# Nanobody design against a Chlorobiota peptidase S24/S26A/S26B/S26C domain-containing protein

Target, the peptidase domain-containing protein from Chlorobiota bacterium: MVPAPAGAAPPADDHVEQVLTAEELITDGTTQKVFGCRIVGDSMEGAGIVSGDTVIVRQQETAKVGDVIVVTVDGELTIKRYERIGERAYLYPDDSGYQPLEIREGMSIKILGVVVKLIRNM

Starting nanobody, numbered sequentially rather than by an antibody scheme: QVQLQESGGGLVQAGGSLRLSCAASGNVNFILAAGWYRQAPGKEREFVASINFVGDTKYADSVKGRFTISRDNAKNTVYLQMNSLKPEDTAVYYCAVDLGRTNNPLGGYDYWGQGTQVTVSS

Here is the predicted structure of the unmutated complex.
Amino acid sequence: MVPAPAGAAPPADDHVEQVLTAEELITDGTTQKVFGCRIVGDSMEGAGIVSGDTVIVRQQETAKVGDVIVVTVDGELTIKRYERIGERAYLYPDDSGYQPLEIREGMSIKILGVVVKLIRNM
Amino acid sequence: QVQLQESGGGLVQAGGSLRLSCAASGNVNFILAAGWYRQAPGKEREFVASINFVGDTKYADSVKGRFTISRDNAKNTVYLQMNSLKPEDTAVYYCAVDLGRTNNPLGGYDYWGQGTQVTVSS
């Protein structure tokens, strides 16, 4: 698909904004390292991430409040939202059917990166 | 529990090649990083090579250009291809993996193999 002509407003229906190469799609034109993860399970459905989705993850060892992260918790790879309440840090599922996990001293938590894109096969 | 089984060691003439394998079995969820170390008689164990979960590698200066570490995530197996072997490479070779299960202040590896002997004759 080609971009719509400049200056023309489309009808009230959706339109294609631009065409991207696969590299542009995955990197957003940056040199930051990324990797992909296939998602299994439903604990992040509140963030719009469902089983079978692929997420693109910016490789980094830190997170900001509100980031969706890929993380190992005592050696188990998972995907959760990072939150802080006061001095306490939590890993939240984005689904009311699951309980948050408080990050406590003695746990092994290793952040692999921050989710930046979602790719869904049709 | 996790077991690491090294294989591929043996006796080889100088200039030859060997390929070491390290298969992880048991409760293995995700390998964050893996490494190869070696110990010659009367010497301390020394670093040889490492690889992380995105494929970044590091090598000891003494093996750069001759040894290649790789991993096969589907098989939970780590390899060390050793080319242009020298008598100085004679040692017991150990694999190690970081599964993200402990806060280990001395290193990052949760499990170590029992070792495989490599002997390089003149």

All structures and binding outcomes here were computed from models of the complex, not measured.

## Step 1: F30T

The starting design was the first reference, meaning the best design so far. In its CDR1, F30 lay against target L77 and L112. F30T replaced that ring with a small, polar side chain.

The variant scored far below the reference and could not be placed reliably on the target. Threonine probably lacked the reach and nonpolar surface to cover the leucines.

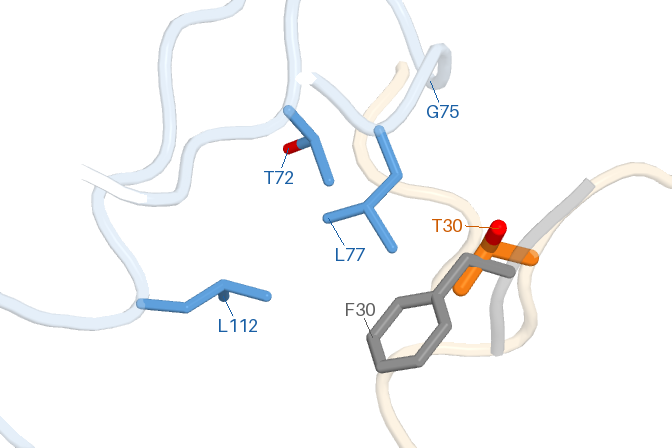
F30T near target T72, G75, L77 and L112, with the old side chain in gray, the new one in orange and target residues in blue. Only one of the repeated predictions is pictured each time, with dashes for its possible hydrogen bonds; the text counts only contacts that most of the models share.

## Step 2: F53I

In CDR2, F53 rested on target F35 and L112. F53I kept the position hydrophobic but made it branched and aliphatic.

This edit was predicted to weaken binding greatly, and no dependable binding mode emerged. Hydrophobicity alone seemed insufficient, perhaps because a long, flat ring fitted against target F35 in a way isoleucine could not.

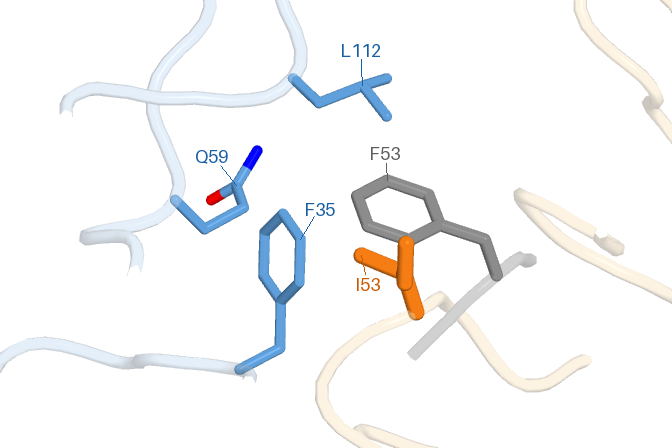
F53I beside target F35, Q59 and L112.

## Step 3: F53Y

F53Y added a hydroxyl to the same binder ring, which touched target F35 and L112.

The variant ranked about level with the reference and was not adopted. Y53 preserved the packing and formed a hydrogen bond to the backbone of target L112. Keeping the ring likely explained the tolerance, while the new bond may only have repaid the cost of taking the hydroxyl out of water.

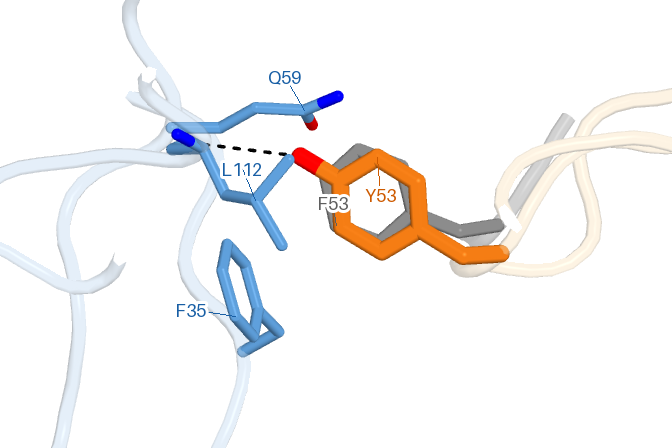
F53Y beside target F35, Q59 and L112.

## Step 4: R101N

R101, in CDR3, only grazed target D74, G75, E76 and S108. R101N shortened it and removed its charge.

The design ranked lower, and its placement became uncertain. Such light contacts did little to explain the loss. Arginine may have contributed through its long side chain or through attraction to the acidic target residues nearby.

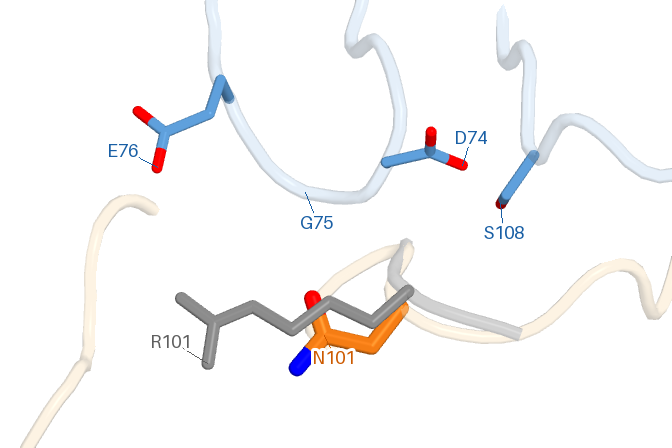
R101N near target D74, G75, E76 and S108.

## Step 5: N29L/D56L/R101Y

This step changed a polar residue in each CDR. Binder N29 lay against target E76 and hydrogen-bonded to it and to the backbone of target L77. Binder D56 formed a salt bridge with target K33, and binder R101 skimmed target D74 to E76 and S108.

Together the edits scored far below the reference, with no credible model of the complex. Leucine side chains could supply neither the hydrogen bonds nor the salt bridge, a plausible cause, though no single edit could be blamed.

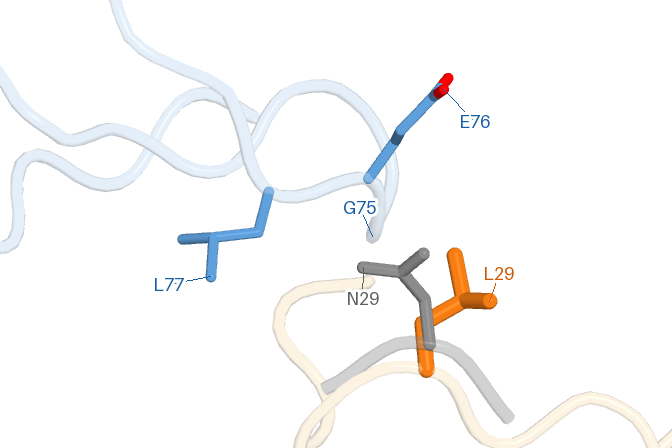
N29L near target G75, E76 and L77.

## Step 6: L32I

L32, in CDR1, sat against target T72, K110 and L112. L32I moved the side chain's branch closer to the backbone without changing its size.

The edit was predicted to strengthen binding, and this design became the reference. I32 still touched target T72 and K110, though no longer L112 in this model. The contacts did not account for the gain; the more constrained isoleucine may have suited the local backbone better.

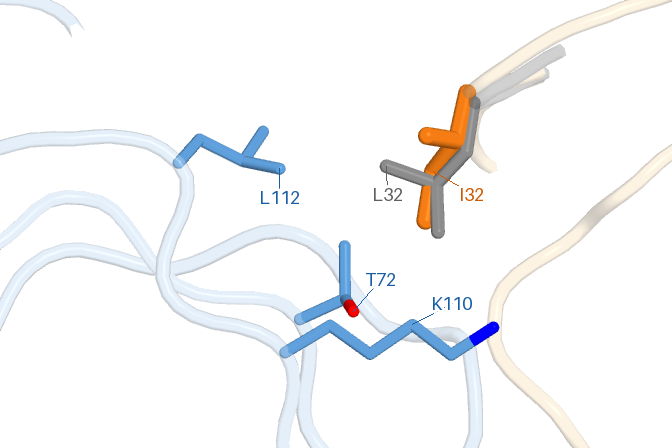
L32I beside target T72, K110 and L112.

## Step 7: L106I

L106I made the same swap in CDR3, where binder L106 had no lasting contact with the target.

The ranking was essentially unchanged, so leucine stayed. I106 also made no consistent contact, which probably left little to distinguish the isomers.

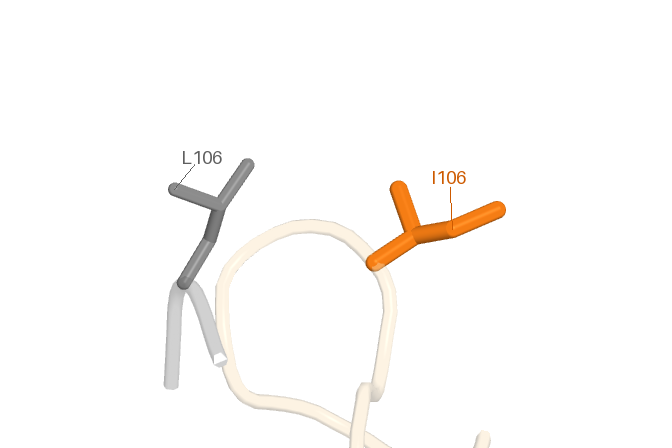
L106I, with the old binder laid onto the new pose and no target residue near enough to draw.

## Step 8: D56Y/D98E/N103G

Binder D56 and D98 formed salt bridges with target K33 and K110, respectively. Binder N103, in CDR3, touched target S108 and hydrogen-bonded to the backbone of target M107. The edits removed the first charge, extended the second by a carbon and deleted the asparagine side chain.

The combination ranked far lower and yielded no trustworthy pose. Lost charge pairing, a displaced carboxylate or a more flexible CDR3 could each have contributed.

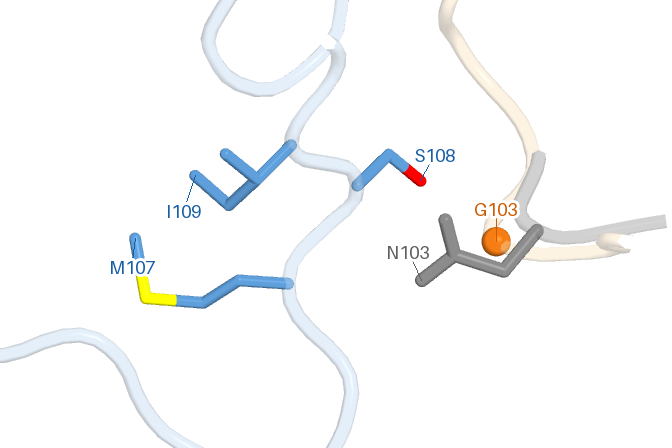
N103G near target M107, S108 and I109.

## Step 9: T102N

T102, in CDR3, made a backbone hydrogen bond with target S108. T102N exchanged one small polar side chain for another.

The variant scored about the same as the reference and was not retained. N102 made the same bond, as might be expected of an interaction that ran through the backbone.

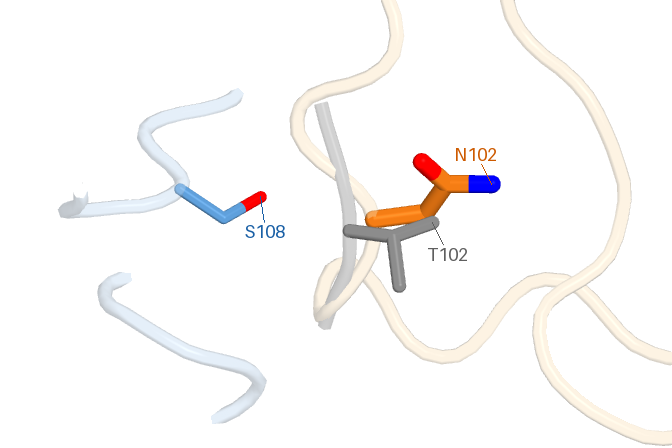
T102N beside target S108.

## Step 10: N104L

Binder N104 had no persistent contact with the target. N104L put a nonpolar side chain of similar size at this CDR3 position.

This design scored above the reference and replaced it. L104 made a backbone hydrogen bond with target K110, and binder L106 now lay against target E61 and K110, while binder N103 stopped packing against target S108. Since the new leucine showed no packing of its own on the target, it probably helped by changing how the loop sat.

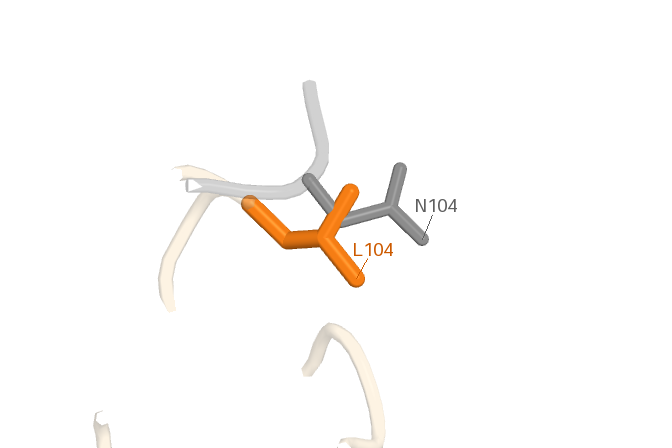
N104L, with no target residue near enough to draw.

## Step 11: F30N/G100R/L106N

Binder F30 covered target L77 and L112, and binder L106 touched target E61 and K110. In CDR3, G100 made a backbone-to-backbone hydrogen bond with target G75 and a backbone bond with target S108. The edits made both hydrophobic residues polar and gave the glycine a long, charged side chain.

Predicted binding weakened sharply, and the model could not settle on a placement. The result agreed with the cost of losing the ring in step 1, but crowding at binder position 100 or lost packing at 106 may have mattered too.

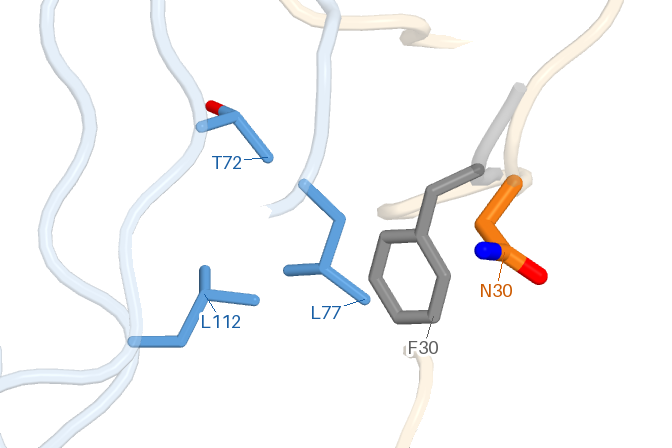
F30N near target T72, L77 and L112, with the variant laid onto the earlier design's pose.

## Step 12: K58D/R101F/T102N

K58D reversed a charge in CDR2 at a position without regular target contact. R101F put a ring where arginine brushed target D74 to E76 and S108. T102N revisited the residue whose backbone bonded to target S108.

The trio ranked higher and became the reference. Binder F101 packed against target D74 and G75 and made a backbone hydrogen bond with target S108, while binder G100 lost its bond to that serine. Binder N102 kept its own S108 bond and added one to target K110. Binder N103 bonded to the backbone of target M107 and I109, and binder L106 gained a backbone bond with target E61. Binder D58 remained out of contact.

A better-seated CDR3 was the likely explanation, and the packing of F101 suggested that this position did not require a positive charge. Still, no edit could take the credit: only T102N had been tried alone, with no effect on an earlier reference.

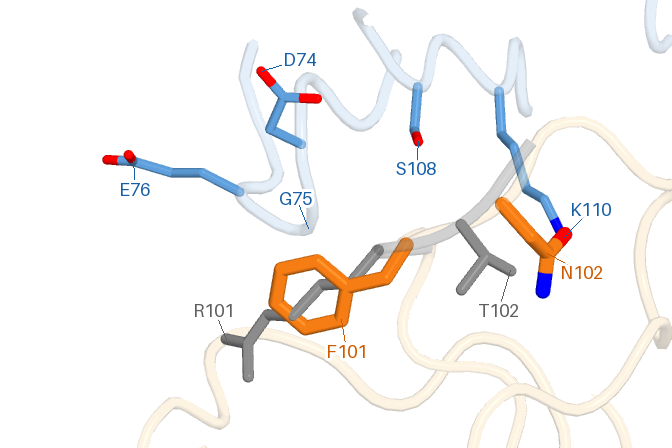
R101F and T102N near target D74, G75, E76, S108 and K110.

## Step 13: G100V

The backbone of binder G100 still hydrogen-bonded to that of target G75. G100V introduced a branched side chain there.

The variant fell far below the reference and had no reliable pose. The close approach of the backbones probably left little room for a side chain, or the loop needed a conformation that favored glycine. Either reading also fitted the result with arginine in step 11.

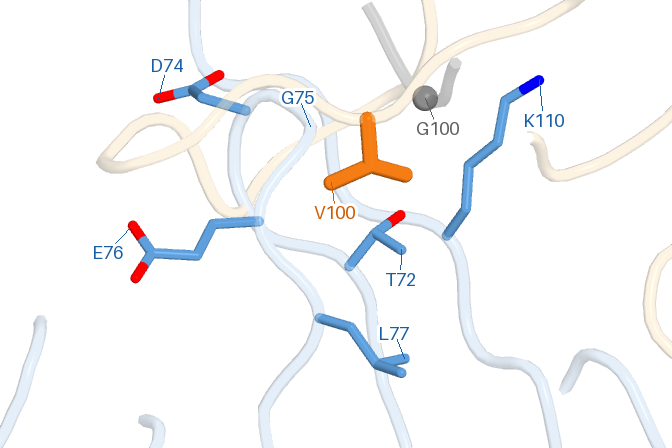
G100V near target T72, D74 to L77 and K110, with the variant laid onto the earlier design's pose.

## Step 14: F53Y

F53Y was applied to the updated reference, in which binder F53 touched target Q59 as well as F35 and L112.

This time it ranked lower. Y53 kept that packing and again bonded to the backbone of target L112, but binder L106 lost its backbone bond with target E61. Accommodating the hydroxyl may have disturbed a CDR3 contact that had not existed in step 3, which would explain why the edit was neutral then.

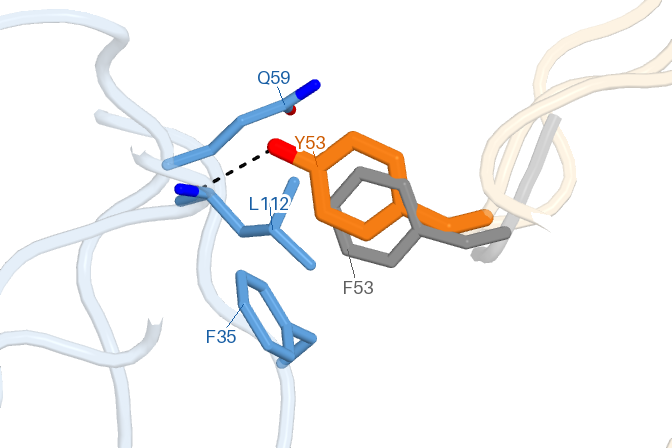
F53Y near target F35, Q59 and L112.

## Step 15: I32S/N103I/L106Y

Binder I32 now lay against target T72, K110 and L112, and binder N103 bonded to the backbone of target M107 and I109. Binder L106 touched target E61, K110 and L112 and had its backbone bond with E61. The edits made the first residue small and polar, the second nonpolar and the third aromatic.

They were predicted to weaken binding severely, leaving the arrangement of the complex unresolved. Lost packing, lost hydrogen bonds and added bulk were all possible causes that this step could not separate.

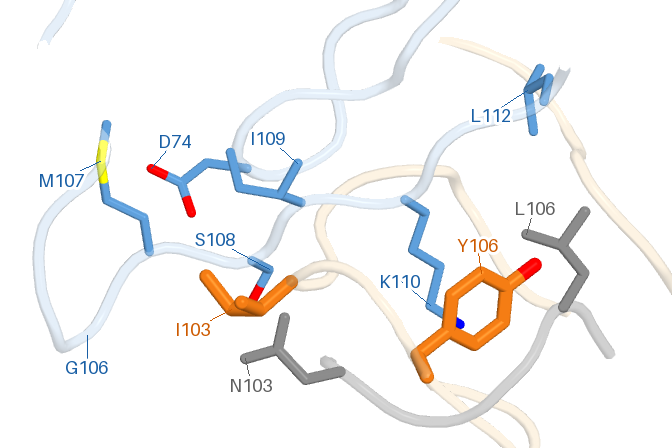
L106Y and N103I near target D74, G106 to K110 and L112, with the variant laid onto the earlier design's pose.

## Step 16: L106W

L106W placed a large indole where the binder's leucine met target E61, K110 and L112.

It scored below the reference. W106 still touched target E61 and L112 but lost the packing against K110 and the backbone bond with E61. The ring was probably too bulky to sit as leucine had.

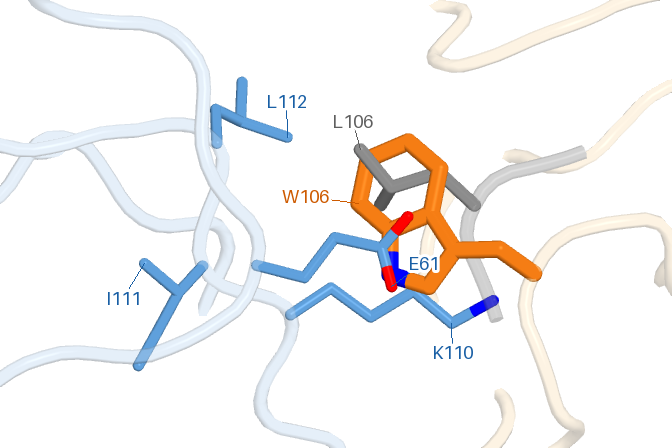
L106W near target E61, K110, I111 and L112.

## The best design

The step 12 design was the best overall. It carried L32I/K58D/R101F/T102N/N104L, ranked far higher than the start and had a confidently predicted interface.

Final sequence: QVQLQESGGGLVQAGGSLRLSCAASGNVNFIIAAGWYRQAPGKEREFVASINFVGDTDYADSVKGRFTISRDNAKNTVYLQMNSLKPEDTAVYYCAVDLGFNNLPLGGYDYWGQGTQVTVSS

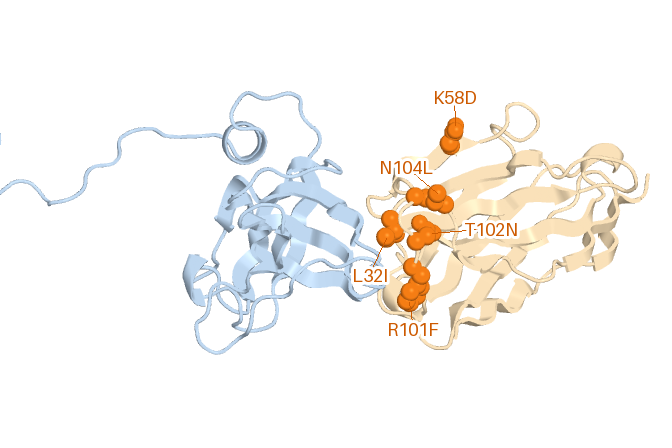
The final complex, with the target in pale blue, the binder in pale orange and side chains that differ from the start as orange spheres.

## What the predictions favored for this target

The predictions favored nonpolar cover over the target strands bearing F35, T72, L77, K110 and L112. Phenylalanine suited binder positions 30 and 53, isoleucine outranked leucine at 32, and leucine fitted 106 once that residue reached the target. Threonine at 30, isoleucine at 53 and tryptophan at 106 were disfavored, and tyrosine at 53 was neutral at best.

In CDR3, they favored glycine at binder position 100, close to target G75, and leucine at 104, apparently for loop shape. F101 against target D74 and G75 and N102 bonding to target S108 and K110 were supported only as a group with D58. Valine at 100 and asparagine at 101 were substitutions to avoid.

The best model also kept polar partners for the target: binder N29 for the L77 backbone, N103 for the M107 and I109 backbone, D56 for K33 and D98 for K110. These were changed only in combinations, so their individual importance remained uncertain, but every such combination ranked far lower, and the predictions favored leaving them in place.